Target: nucleoside deaminase from Microbacterium sp.

Target sequence: MLRVAKDEALAGLAEGGIPIGAALFDSAGRLLGSGHNRRVQDDDAAMHAETAAFHAAGRQRSYRDTTMVTTLSPCWYCSGLVRQFGIGRVIVGDDVSFLGGQDWLAENGVEVIVVNDPELISLMGAFIRDDPTLWNEDIGEG

Starting binder: QLPTEEERESAARSLAEILRRMLDRALRLEREGESDDDRREGRERADRIRRAFRRLQGISPNFPQYFQ

Computed backbone of the complex, before any changes:
């Protein structure tokens, strides 16, 4: 699961964007959709990795037994997307570089699994060091 | 918890390997693409991947040697 999100993060970086990736899986572990942050690529501040993965998954009758895997702790509105559609589980690759709404998710019945993959933390740390202005813009601090 | 120096070096090698494989694929498309559009796409991808390498130079002391 996390490998798919990691690959999306690197694809985003290779396109000149912010290296954050996500993927949505069904209860059998099959990939429903994946994506990465599109702020730079599509000039679309609201297209975070989670929204891109959710969009790529297409219309589902239920998200209750799905897992959202993300390379970085989901921001407030992506956490809202998880809650709105009842996505049952979130796997977080990095809650060190940024901590968003995952505690709120855990408090409201979402299973939150924090991996804190050293590779993803290192990737995000290097990006933030290289382009702190773009990072601050994406977290509303620009 | 922040990665240790050893974990950062391991991450640097793994990430560089993935980017290098992407670069090799892009260079193959540039070299062996069936149309002028495909070959141009390969060159443009390779250029973007090289920039991505440069943006990650701070990840470890050894990362720059994968830039070539």
């Amino acid at each position: 699961m996390l490998r798919v999100a990691k690959d999306e993060a690197l694809a985003g970086l290779a396109e000149g964007g912010i290296p954050i990736g996500a993927a949505l899986f069904d209860s059998a572990g099959r990939l429903l959709g994946s994506g990465h942050n599109r702020r730079v690529q599509d000039d679309d501040a609201a297209m975070h990795a989670e929204t891109a993965a959710f969009h790529a998954a297409g219309r589902q009758r239920s998200y209750r037994d799905t897992t959202m895997v993300t390379t970085l702790s989901p921001c407030w509105y992506c956490s809202g997307l998880v809650r709105q559609f009842g996505i049952g589980r979130v796997i977080v690759g990095d809650d060190v570089s940024f901590l968003g709404g995952q505690d709120w998710l855990a408090e409201n019945g979402v299973e939150v699994i924090v991996v804190n993959d050293p590779e993803l933390i290192s990737l995000m740390g290097a990006f933030i060091r290289d382009d702190p202005t773009l990072w601050n813009e994406d977290i509303g601090e620009g | 918890q922040l990665p240790t120096e050893e974990e950062r070096e391991s991450a640097a090698r793994s990430l560089a390997e993935i980017l290098r494989r992407m670069l090799d694929r892009a260079l193959r498309l540039e070299r062996e693409g069936e149309s002028d559009d495909d070959r141009r796409e390969g060159r443009e991808r390779a250029d973007r991947i090289r920039r991505a390498f440069r943006r990650l130079q701070g990840i470890s002391p050894n990362f720059p040697q994968y830039f070539q």

All structures and binding outcomes here are computed predictions, untested by experiment.

## Glu7Asp

Problem: Glu7, in the binder's first helix, rests against target Pro118. What does Glu7Asp do?

Solution: The mutant scores far below the starting design and is dropped. No reliable bound position emerges, perhaps because the shorter side chain cannot reach Pro118.

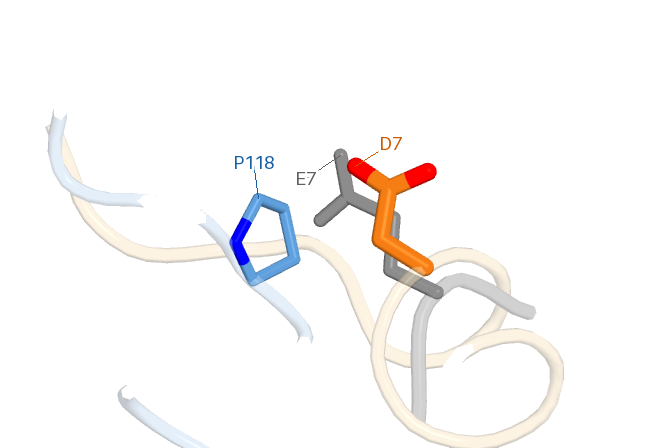
Glu7Asp overlaid on the earlier pose near target Pro118, with the old side chain gray, the new one orange and target residues blue. Dashes in these pictures mark polar contacts in a single prediction; a bond that most other predictions lack is treated as absent in the text.

## Gln57Ser

Problem: Gln57, in the binder's second helix, has no lasting target contact. Does Gln57Ser matter?

Solution: It ranks higher and becomes the best design so far. Ser57 makes no lasting contact either, and binder Arg55 loses a hydrogen bond to the backbone of target Gly16, so the contacts leave the gain unexplained.

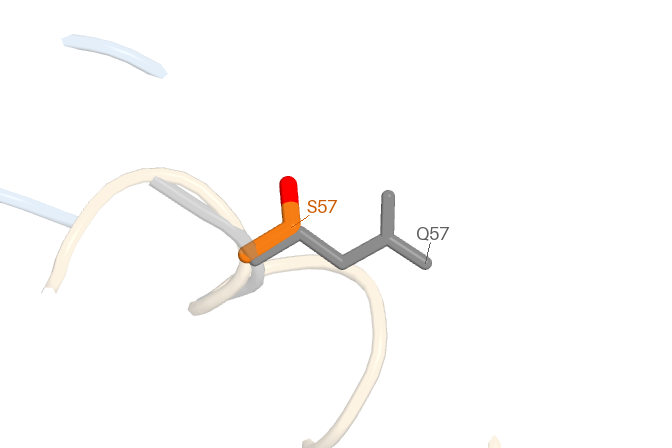
Gln57Ser, with no target residue close enough to draw.

## Leu15Phe

Problem: Leu15, in the first helix, lies against target Leu10 and Leu123. How does Leu15Phe fare?

Solution: Predicted affinity increases, and the mutation is kept. Phe15 retains both contacts and adds target Glu119, while binder Arg55 regains its backbone hydrogen bond. The larger ring probably covers this hydrophobic patch more fully.

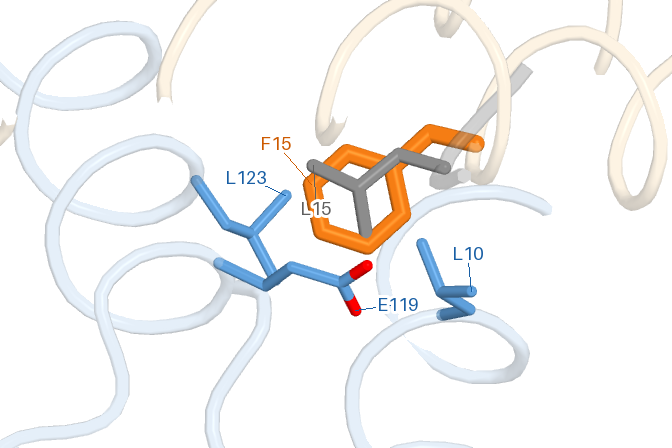
Leu15Phe with target Leu10, Glu119 and Leu123.

## Gln65Ser

Problem: Gln65, in the binder's third helix, makes no consistent target contact. What follows from Gln65Ser?

Solution: The calculation strongly disfavors it, so Gln65 stays. The binder can no longer be placed with confidence, which the contacts do not explain.

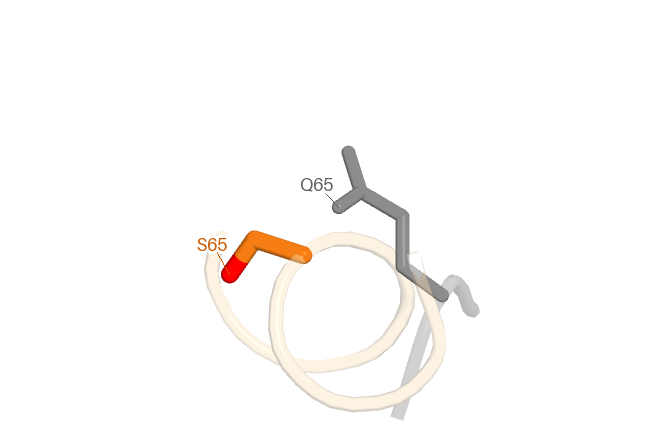
Gln65Ser overlaid on the earlier pose, with no target residue nearby.

## Ser10Ala

Problem: Binder Ser10, in the first helix, grazes target Glu119. What is the effect of Ser10Ala?

Solution: It ranks about level with the best design so far and is not adopted. Ala10 has no persistent target contact, suggesting that the original one contributes little.

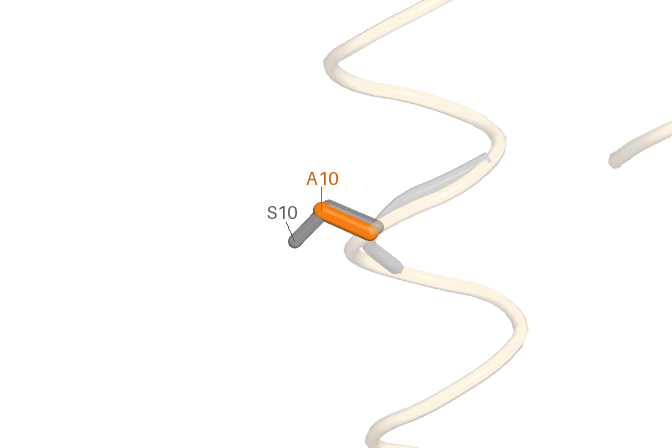
Ser10Ala, with no target residue in drawing range.

## Pro3Val/Arg8Glu/Ile49Val

Problem: Pro3, in the binder's opening loop, sits against target Pro118, Ile121 and Ser122. Arg8 in the first helix brushes target Ser122, and Ile49 in the second meets target Ala14. What does Pro3Val/Arg8Glu/Ile49Val do?

Solution: It ranks far lower and is discarded. No dependable complex is predicted. Lost proline packing, the charge reversal or the smaller residue at 49 could each contribute.

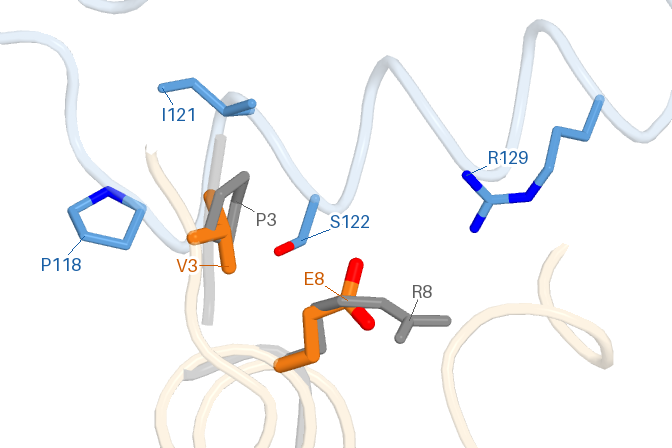
Pro3Val/Arg8Glu with target Pro118, Ile121, Ser122 and Arg129.

## Phe53Ala

Problem: Phe53, in the second helix, has no stable target contact. What happens with Phe53Ala?

Solution: The mutant scores above the best design so far and replaces it. Ala53 also stays off the target, while binder Arg55 loses its bond to target Gly16 and binder Ile59 leaves target Ser122. These changes do not account for the gain.

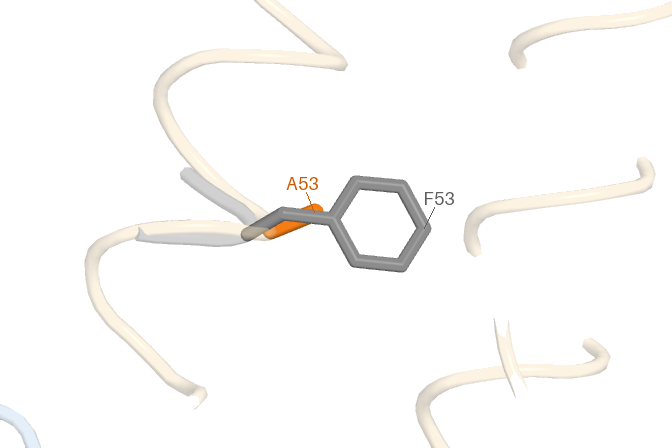
Phe53Ala, with no target residue near enough to show.

## Phe15Leu/Glu17Ser/Pro64Met

Problem: Phe15 touches target Leu10, Glu119 and Leu123, whereas binder Glu17 (first helix) and Pro64 (third) lack regular target contacts. How does Phe15Leu/Glu17Ser/Pro64Met compare?

Solution: It is expected to be a stronger binder, and all three mutations carry forward. Leu15 keeps the same partners, Ser17 and Met64 gain none, and binder Ile59 returns to target Ser122. Since Phe15 earlier outranked leucine, the benefit may come from the other mutations, though neither is tested alone.

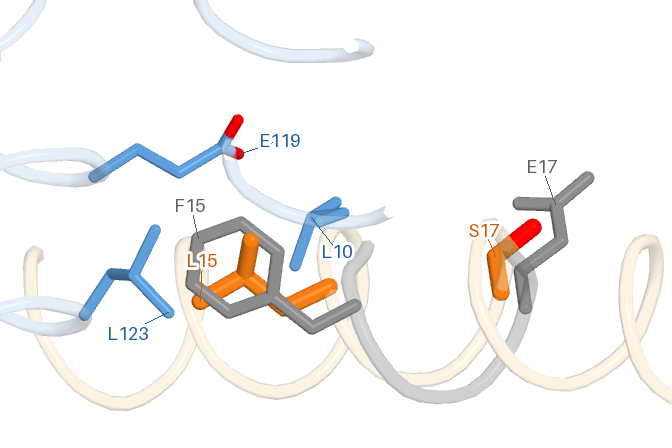
Phe15Leu/Glu17Ser with target Leu10, Glu119 and Leu123.

## Ile49Leu/Arg55Asn

Problem: In the second helix, Ile49 now just skims target Ala14. Arg55 lies against target Phe127 and Asp130 and forms salt bridges with Asp130 and Asp131. What comes of Ile49Leu/Arg55Asn?

Solution: Predicted affinity decreases sharply, and neither mutation is kept. Leu49 settles against target Ala14, but Asn55 touches only target Asp130. Losing the salt bridges to a short, neutral side chain is the likely cause, although the two mutations are not separated.

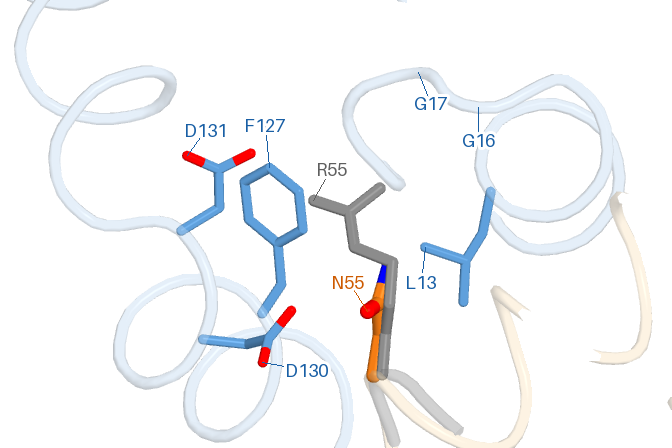
Arg55Asn with target residues including Phe127, Asp130 and Asp131.

## Leu15Val

Problem: Leu15 contacts target Leu10, Glu119 and Leu123. Where does Leu15Val rank?

Solution: It ranks lower and is set aside. Val15 keeps only target Glu119, and is apparently too short to reach the two leucines that both leucine and phenylalanine cover.

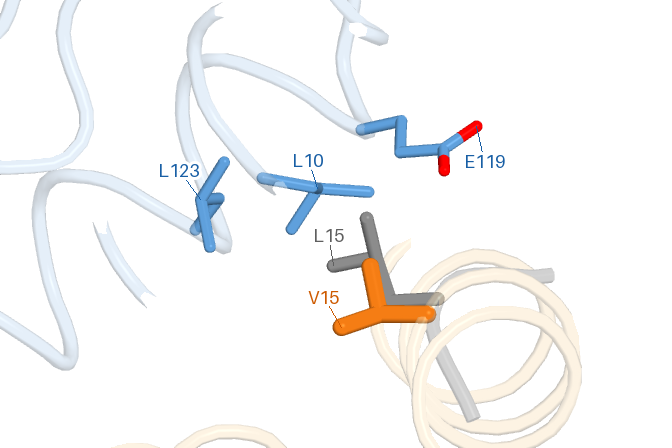
Leu15Val with target Leu10, Glu119 and Leu123.

## Ala53Phe/Ser57Glu/Gln65Asp

Problem: Ala53 and Ser57 in the second helix and Gln65 in the third have no sustained target contacts. Does Ala53Phe/Ser57Glu/Gln65Asp change anything?

Solution: It scores far below the best design so far and is rejected. None of the new residues engages the target, so contacts offer no explanation. The mutant undoes the favored Phe53Ala and adds two negative charges to a binder facing an acidic site, and either could matter.

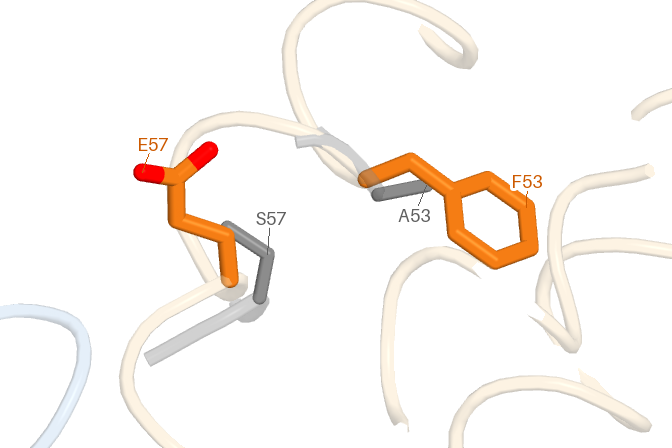
Ala53Phe/Ser57Glu, with no target residue close by.

## Pro3Ala

Problem: Pro3, in the opening loop, nestles against target Pro118 and Ile121. What does Pro3Ala do?

Solution: A much weaker binder is expected, so proline stays. Ala3 only grazes target Ser122, and binder Leu15 loses target Glu119. Proline's rigid ring probably holds the loop on this nonpolar patch, consistent with the earlier mutant containing Pro3Val.

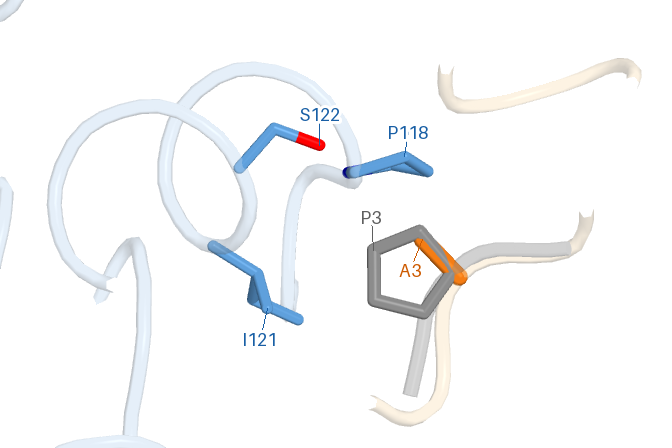
Pro3Ala with target Pro118, Ile121 and Ser122.

## Ile59Leu

Problem: Ile59, in the second helix, leans on target Ser122 and Ala126. How does Ile59Leu score?

Solution: It is disfavored by the calculation and not retained. Leu59 has the same partners, so the contacts give no clear reason, though isoleucine's branching may fit better.

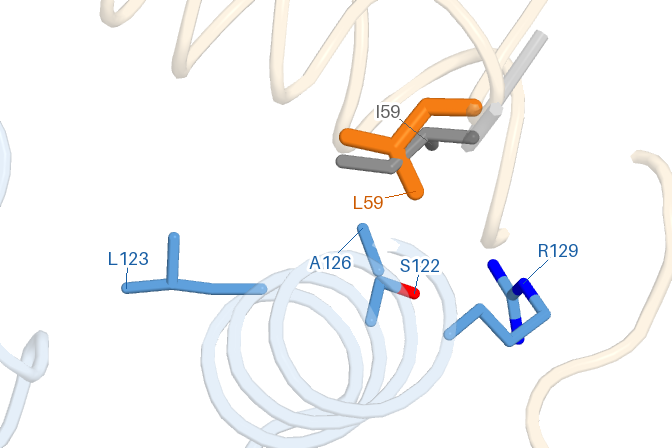
Ile59Leu with target Ser122, Leu123, Ala126 and Arg129.

## Ala11His

Problem: Binder Ala11, in the first helix, sits against target Glu119. What results from Ala11His?

Solution: The mutant ranks far lower, and alanine remains. His11 touches target Pro118 and Glu119 and hydrogen-bonds to Ser122, while binder Met22 reaches the target's own Ala11. However, binder Pro3 loses target Pro118 and Ile121, and binder Glu7 also loses Pro118. The bulky ring seems to pry this end of the binder away.

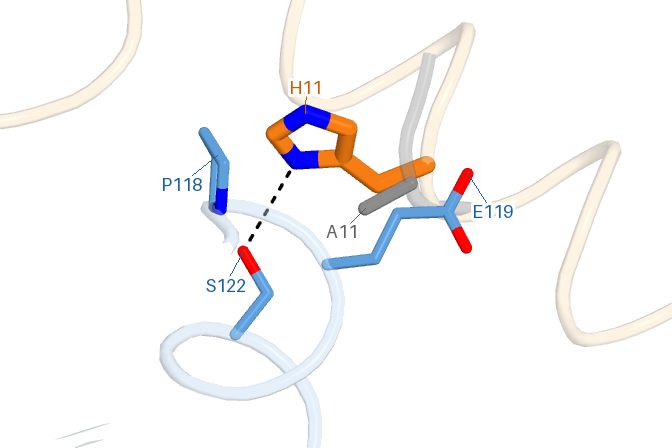
Ala11His with target Pro118, Glu119 and Ser122.

## Leu15Phe/Ile18Lys

Problem: In the first helix, Leu15 meets target Leu10, Glu119 and Leu123, and binder Ile18 also meets Leu10. How does Leu15Phe/Ile18Lys fare?

Solution: Predicted affinity increases, and both mutations are kept. Phe15 adds target Lys6, Lys18 still touches target Leu10, presumably through its hydrocarbon stem, and binder Leu19 joins it there. Broader packing may explain the gain, but each mutation's share is unknown.

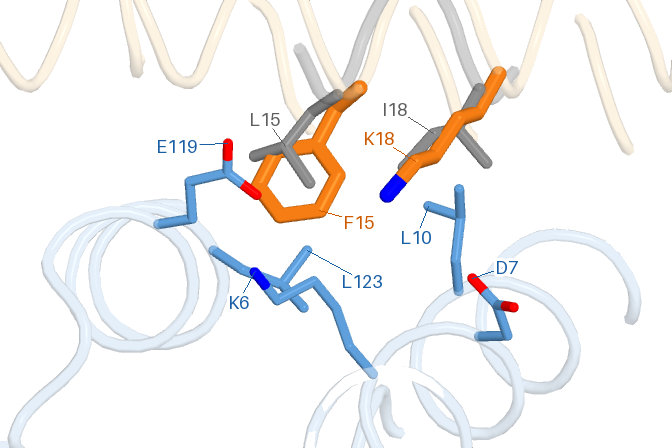
Leu15Phe/Ile18Lys with target Lys6, Asp7, Leu10, Glu119 and Leu123.

## Arg55Tyr

Problem: Arg55, in the second helix, rests on target Phe127 and Asp130 and pairs its charge with Asp130 and Asp131. What does Arg55Tyr do?

Solution: It scores below the best design so far, so arginine stays. Tyr55 touches target Leu13, Phe127, Asp130 and Asp131, hydrogen-bonding to the last. Binder Ser14 loses its hydrogen bond to target Glu119, and binder Ile59 loses target Ala126. The extra packing probably cannot replace the salt bridges.

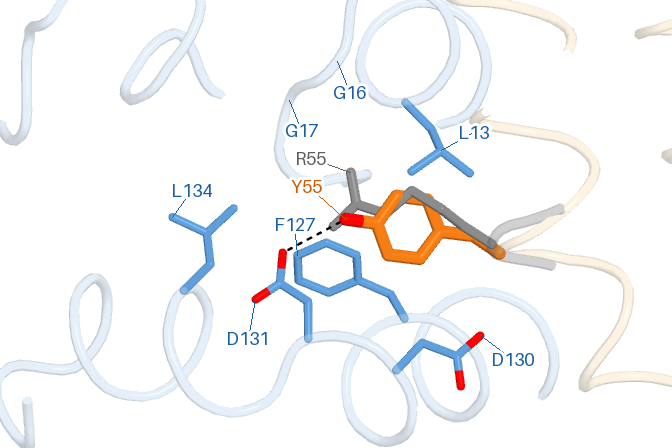
Arg55Tyr with target residues including Leu13, Phe127, Asp130 and Asp131.

## The final design

The best design overall carries Leu15Phe/Glu17Ser/Ile18Lys/Phe53Ala/Gln57Ser/Pro64Met. It ranks far above the start and has a confidently predicted interface.

Final sequence: QLPTEEERESAARSFASKLRRMLDRALRLEREGESDDDRREGRERADRIRRAARRLSGISPNFMQYFQ

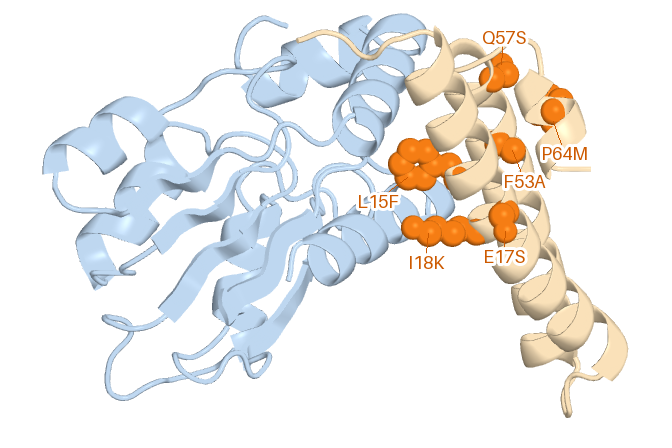
The final complex, with the target pale blue, the binder pale orange and side chains that differ from the start as orange spheres.

The predictions favor a large hydrophobic residue at binder position 15, preferably phenylalanine, over target Leu10 and Leu123, and a long, positively charged arginine at 55 beside target Asp130 and Asp131. Around target Pro118 and Glu119, they favor the binder's rigid Pro3, full-length Glu7 and small Ala11. Isoleucine is preferred to leucine at 59, against target Ser122 and Ala126. Away from the interface, binder Ala53, Ser57 and Gln65 are favored for reasons the contacts do not reveal.

The calculation disfavors shortening the side chain at binder position 7, going down to valine at 15, adding bulk at 11, replacing Pro3 or removing the charge at 55. At 11 and 55, new contacts do not appear to make up for those they displace.